Nanobody design against a PadR-like transcriptional regulator

The binder covers a patch of a PadR-like family transcriptional regulator from Actinomycetes that combines helix surfaces, strands and an arginine-rich loop.

Target: MTGPLLDVLEVLLEHAGGREKPYGWVIMKAVGRSGPTVYGVLDRLEEWGWVTGTWEELSEDEGRPRRRCYEVTPTGRVRAEALLMQRNRPARGFTLFRSPVSDGAR

Starting nanobody: EVQLVESGGGLVQTGDSLRLSCAASGSLLHLKQIAWFRQAPGKQRELVARVELYTSIEYADFAKVRFTISRDTAKQTVYLQMSSLRPEDTAVYYCAVQKYDDDYWGQGTQVTVSS

Structure prediction before any mutation:
Amino acid sequence: MTGPLLDVLEVLLEHAGGREKPYGWVIMKAVGRSGPTVYGVLDRLEEWGWVTGTWEELSEDEGRPRRRCYEVTPTGRVRAEALLMQRNRPARGFTLFRSPVSDGAR
Amino acid sequence: EVQLVESGGGLVQTGDSLRLSCAASGSLLHLKQIAWFRQAPGKQRELVARVELYTSIEYADFAKVRFTISRDTAKQTVYLQMSSLRPEDTAVYYCAVQKYDDDYWGQGTQVTVSS
Repeated sequence: MTGPLLDVLEVLLEHAGGREKPYGWVIMKAVGRSGPTVYGVLDRLEEWGWVTGTWEELSEDEGRPRRRCYEVTPTGRVRAEALLMQRNRPARGFTLFRSPVSDGAR
Repeated sequence: EVQLVESGGGLVQTGDSLRLSCAASGSLLHLKQIAWFRQAPGKQRELVARVELYTSIEYADFAKVRFTISRDTAKQTVYLQMSSLRPEDTAVYYCAVQKYDDDYWGQGTQVTVSS
């Protein structure tokens, strides 16, 4: 596991409880790394089944290419949380990062 | 760092066909999307057709029957075959590609359909 991979996982977990899935550009800006590096990580995470990508809903009248949005899968959430804890990088600073049950779930 | 050049536009009559080409220079590896858009005078640019990674081809309603997007990866070229052209299809046609999250646009090719 590399630093870029861990950084991308942290960003995706931060968004996991949110209303919108981040685009690759949002992820790149958050981790401060190049496109090739971040997209390489996202490709690997999709291969592992930890992440899935979907195309945004966009009106035909928007006149621009759609963005691909990413989210952690249920399997990916469990695996990423365990990996980040093992590397002493637990997800931090986010009120909505919780299990799918109540915030008191154990 | 991708450069796109459209060609194949021109003045045609109602009912004619045209094939637009979009030649790319630079690497097209890791493309996520290829699309055609058009902009008529006084209107906003609108989608004509697109091919997105892991999806089927999508067409705007006005294009579904009459236009076909295609790609020749070996030639690094994207095409828009237009048939049964109407005066309403008069516009500048742009190709666009998305590499990573960067959009690259051609300069456009004019299509004018006379009555």

Numbering runs sequentially along each chain, not by an antibody scheme. All structures and outcomes here are computed predictions, with nothing measured at the bench.

At the start, CDR1 and CDR3 meet the target's helices around Y39, and CDR2 lies against target strand residues W55 and R68. All three CDRs, helped by framework residues, surround the target's G63 to R67 loop. Every swap is in the binder and is made on the best design so far.

1. R50E+L53M, both in CDR2. R50 packs against target R66 despite their like charges, and the L53 backbone hydrogen-bonds to target W55. Predicted binding gets much worse. No reliable pose emerges, so although a glutamate near an arginine looks attractive on paper, there are no contacts to show which swap does the harm.

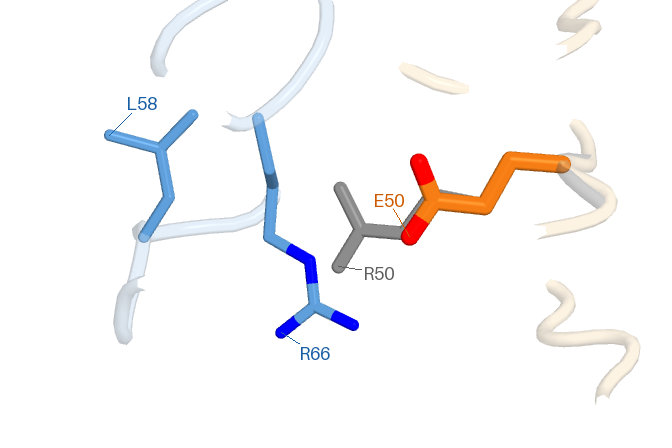
R50E overlaid on the earlier pose near target L58 and R66, with the old side chain gray, the new one orange and the target blue. Each close-up shows one of several predicted models, with close polar atoms joined by dashes; the text goes by what most predictions agree on, which may be fewer bonds.

2. K32R+D101S. In CDR1, K32 packs on target Y39 and W55 and hydrogen-bonds to Y70. In CDR3, D101 packs and hydrogen-bonds with target G24, W25 and Y39. The predicted result is a large gain, and both swaps carry forward. R32 gives up target W55 and sits near R68, but keeps Y39 and Y70 and adds a salt bridge to D43. S101 still hydrogen-bonds to target Y39 and the W25 backbone. Arginine's reach and serine's small, neutral side chain may both help, though neither is tested alone.

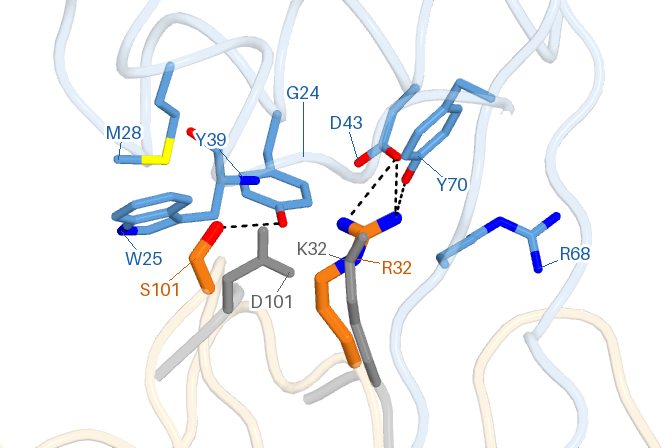
K32R and D101S with target W25, Y39, D43, R68 and Y70.

3. L53I+Y100N. L53 makes its backbone bond to target W55, while Y100 in CDR3 lies across target G35, P36 and Y39. The variant's modelled binding is judged far worse. Its placement is uncertain, but asparagine plausibly covers too little of that helix surface, and a beta-branched isoleucine may disturb the CDR2 backbone.

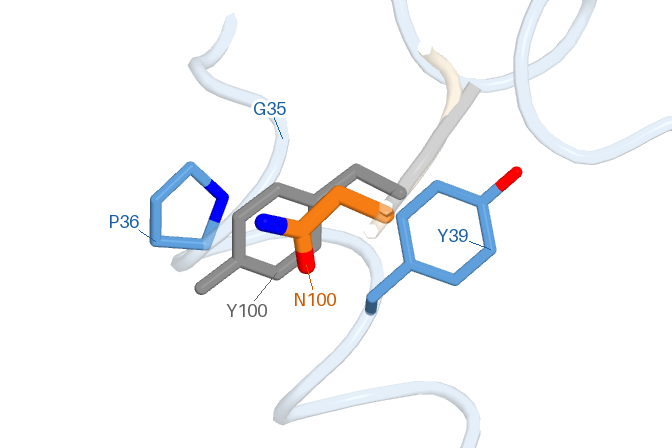
Y100N overlaid on the earlier pose by target G35, P36 and Y39.

4. Y54A+Y100V. Y54 in CDR2 rests on target E46 and R68, and Y100 on the helix around target P36. The complex is predicted to be much looser. No dependable pose results. Both swaps shrink a large side chain, so lost packing is a reasonable guess.

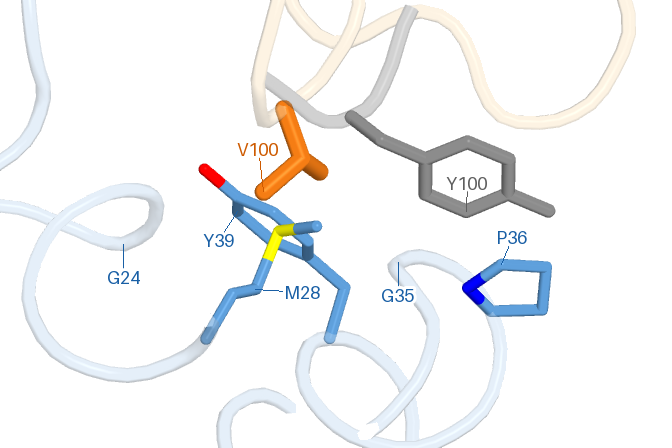
Y100V overlaid on the earlier pose by target M28, G35, P36 and Y39.

5. Y54H+Y100G. The same tyrosines change, one from target E46 and R68, the other from G35, P36 and Y39. Predicted binding gets worse. H54 only grazes its target neighbors, G100 hardly reaches target Y39, and S101 loses its hydrogen bonds to target W25 and Y39. That suggests side chain 100 also helps hold the adjoining part of CDR3 in place.

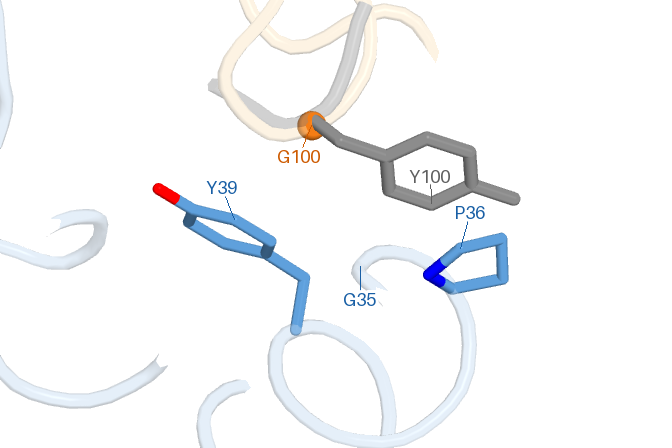
Y100G with target G35, P36 and Y39.

6. R50K+L53P. R50 lies against target R66, and L53 bonds through its backbone to target W55. The computed result is a large loss against the best design so far. There is no trustworthy pose to inspect. Lysine keeps the charge but drops the flat guanidinium group, while proline removes the backbone NH and restricts the loop, so either could be responsible.

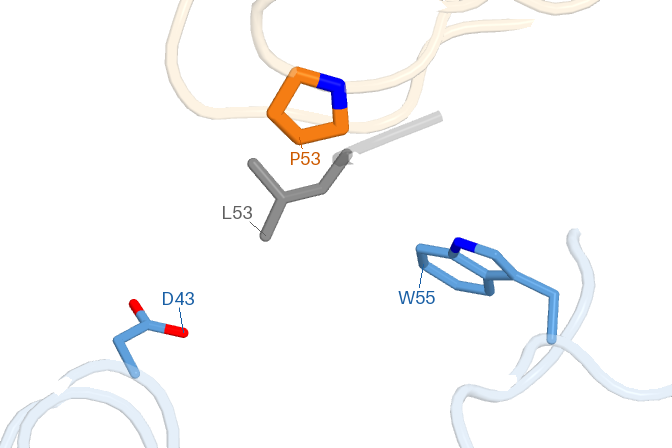
L53P overlaid on the earlier pose near target D43 and W55.

7. Y100G+S101D. Y100 covers target G35, P36 and Y39, and S101 hydrogen-bonds to target W25 and Y39. Predicted binding is judged much weaker. The nanobody adopts a different pose, in which neither new residue keeps a steady hold on the target. Aspartate makes good contacts beside Y100 in the starting design, so the missing ring is probably part of the trouble.

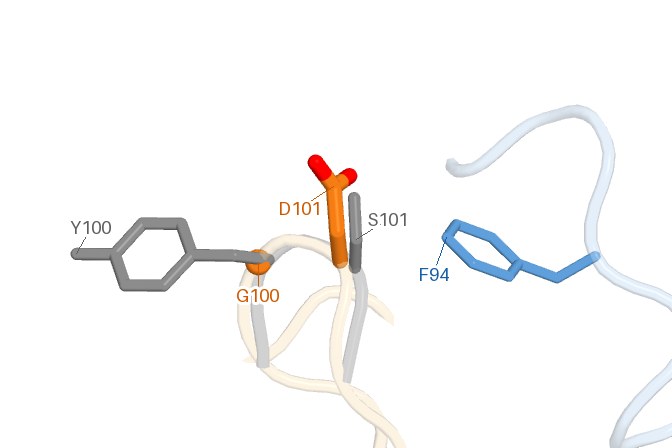
Y100G and S101D with target F94, the earlier binder overlaid on the variant's pose.

8. E52I+Y100I. E52 in CDR2 packs on target W55 and forms a salt bridge with R66, while Y100 rests on the target helix. The modelled complex is likely far looser. The pose is unresolved, but isoleucine cannot replace that salt bridge and may be too short at position 100.

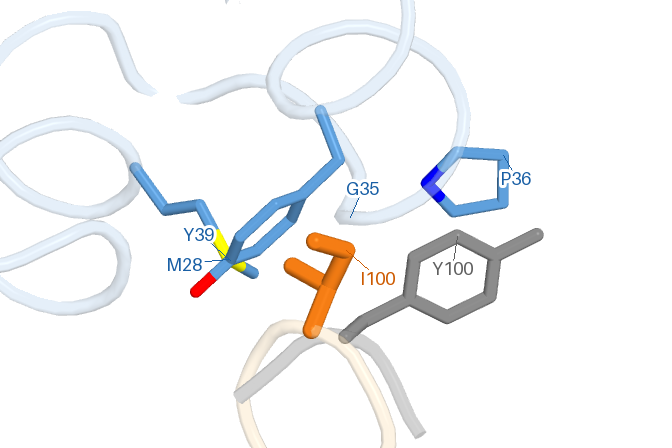
Y100I overlaid on the earlier pose by target M28, G35, P36 and Y39.

9. A96V+Y100F. A96, at the base of CDR3, just brushes target P65, and Y100 packs on target G35, P36 and Y39. Predicted binding stays about where it was, and neither swap is kept. V96 now packs on target P65, while F100 retains the helix contacts and makes a backbone hydrogen bond to target Y39. The tyrosine hydroxyl therefore looks dispensable.

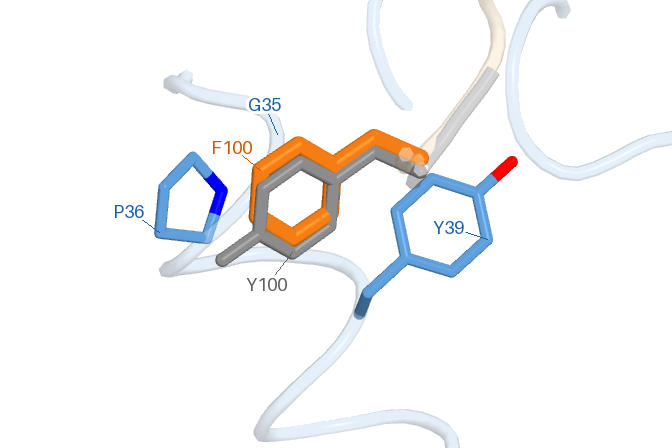
Y100F with target G35, P36 and Y39.

10. R50E+Y100S. R50 touches target R66, and Y100 spans target G35, P36 and Y39. The prediction is a heavy loss. No convincing pose is found. Serine fits the pattern of small residues faring badly at 100, which leaves the effect of the charge reversal unclear.

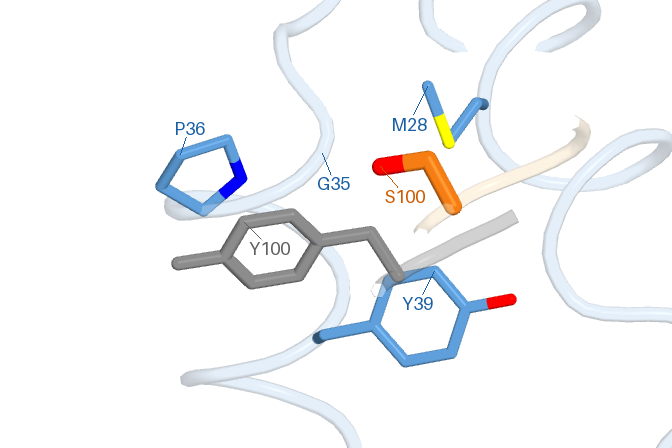
Y100S overlaid on the earlier pose by target M28, G35, P36 and Y39.

11. L53V+Y100S. L53 supplies the backbone bond to target W55, and Y100 the packing around target P36. Computed binding is judged far poorer. The binder again has no reliable placement. Serine is shared with the previous round and might be enough to explain both, so this says little about valine.

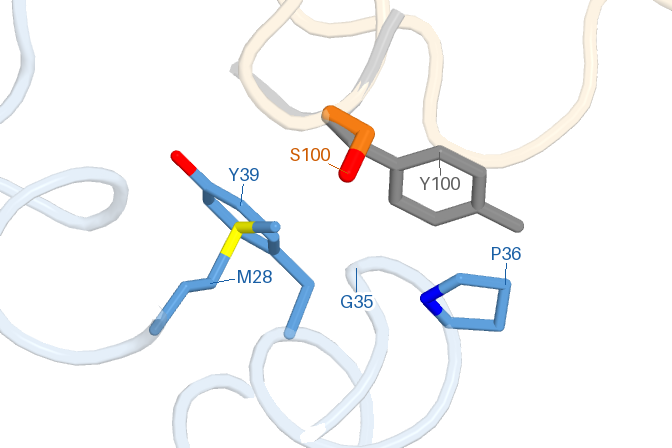
Y100S, from the variant with L53V, overlaid on the earlier pose near target G35, P36 and Y39.

12. E52D+D103W. E52 pairs with target R66 and packs on W55, while D103 in CDR3 pairs with target R67 and packs on P65. The complex is expected to be much looser. Without a dependable pose I can only infer that both salt bridges are at risk, one from a shorter reach and the other from losing the charge.

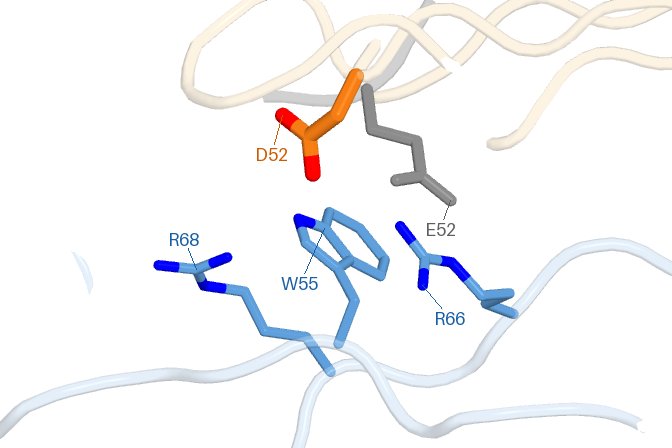
E52D overlaid on the earlier pose by target W55, R66 and R68.

13. Y54L+D103Y. Y54 contacts target E46 and R68, and D103 contacts target P65 and R67. Predicted binding gets far worse. L54 has no steady partner, and Y103 keeps target P65 but loses the salt bridge. Binder L53, Q98 and S101 also lose hydrogen bonds to target W55, R66 and W25, respectively. L53 and S101 pick up some packing, but apparently too little to replace the polar contacts.

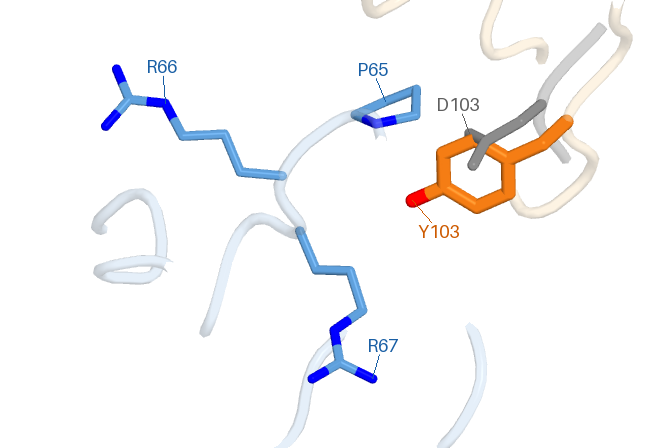
D103Y with target P65, R66 and R67.

14. Y100M+D103W. Y100 lies on the target helix at G35, P36 and Y39, and D103 bridges to target R67. The modelled result is a large loss. No clear pose forms. The removed acid is a likely contributor, since every D103 replacement so far accompanies a steep drop, so methionine cannot be judged separately.

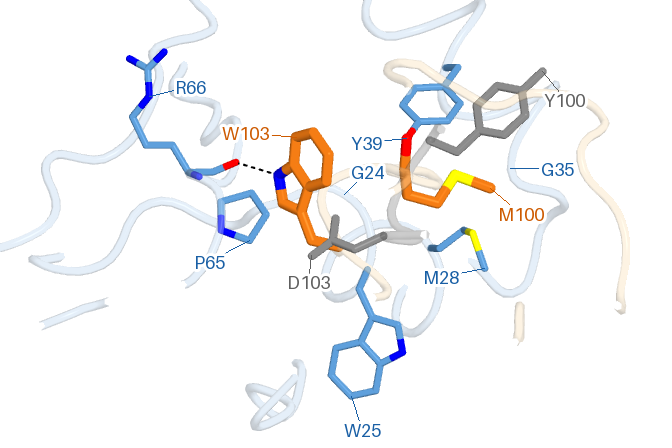
Y100M and D103W with target W25, G35, Y39, P65 and R66.

15. Y54R+Y100R. Y54 packs on target E46 and R68, and Y100 on target G35, P36 and Y39. Predicted binding is judged better, and both swaps carry forward. R54 forms a salt bridge with target E46, despite the like-charged R68 nearby. R100 keeps the helix packing and adds a backbone bond to target Y39, suggesting that a long side chain with a flat end can stand in for a ring. Binder H30 also gains packing on target P36 and Y39, and L53 a backbone bond to target R68. The new salt bridge is a plausible cause, but the credit belongs to the pair.

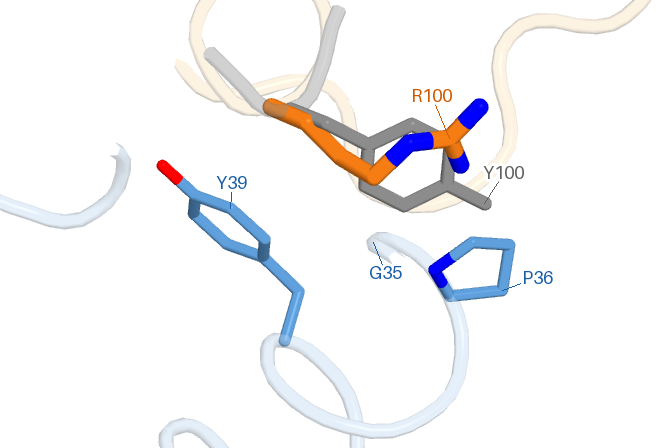
Y100R with target G35, P36 and Y39.

16. H30F+D103Q. H30 in CDR1 packs on target P36, Y39 and G40, and D103 pairs with target R67. The complex is predicted to be far looser. No reliable pose is available. Glutamine lacks the charge that target R67 seems to want, and phenylalanine may fit less well than histidine.

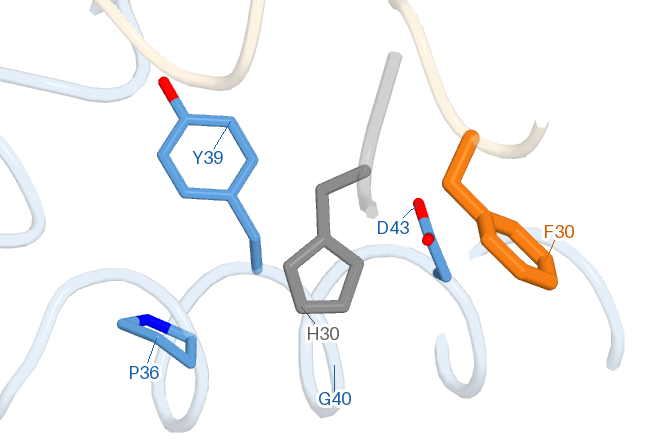
H30F overlaid on the earlier pose by target P36, Y39, G40 and D43.

The overall best comes from round 15 and carries K32R+Y54R+Y100R+D101S. Its modelled interface is confident, and its predicted binding is far better than the start's.

Final nanobody: EVQLVESGGGLVQTGDSLRLSCAASGSLLHLRQIAWFRQAPGKQRELVARVELRTSIEYADFAKVRFTISRDTAKQTVYLQMSSLRPEDTAVYYCAVQKRSDDYWGQGTQVTVSS

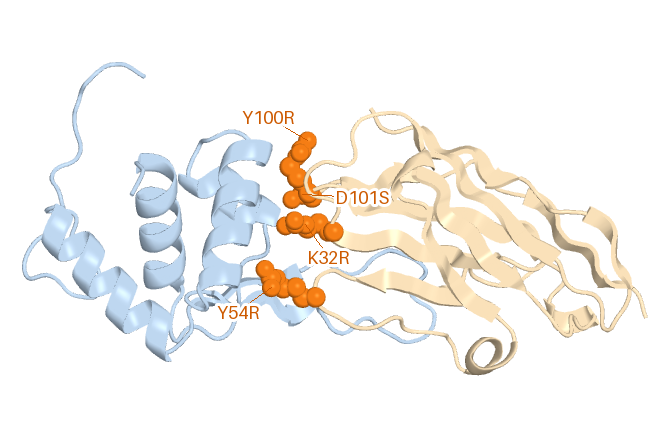
The final complex, with the target pale blue, the binder pale orange and side chains that differ from the start as orange spheres.

The predictions favor matching charge patch by patch: binder arginines at 32 and 54 for target D43 and E46, and binder acids E52, E58 and D103 for target R66 and R67. On the helices, they favor a large, flat-ended side chain at binder 100 (arginine, tyrosine or phenylalanine), with H30 nearby and serine at 101 bonding to target W25 and Y39. Binder Q33, F37, R45, Q98 and W105 hold the target loop and are never varied.

Because swaps always come in pairs, the cautions are provisional. The predictions argue against small or branched residues at binder 100, neutral replacements for D103, shorter side chains at 54, and changes to R50, E52 or L53, where the binder meets target W55 and R66.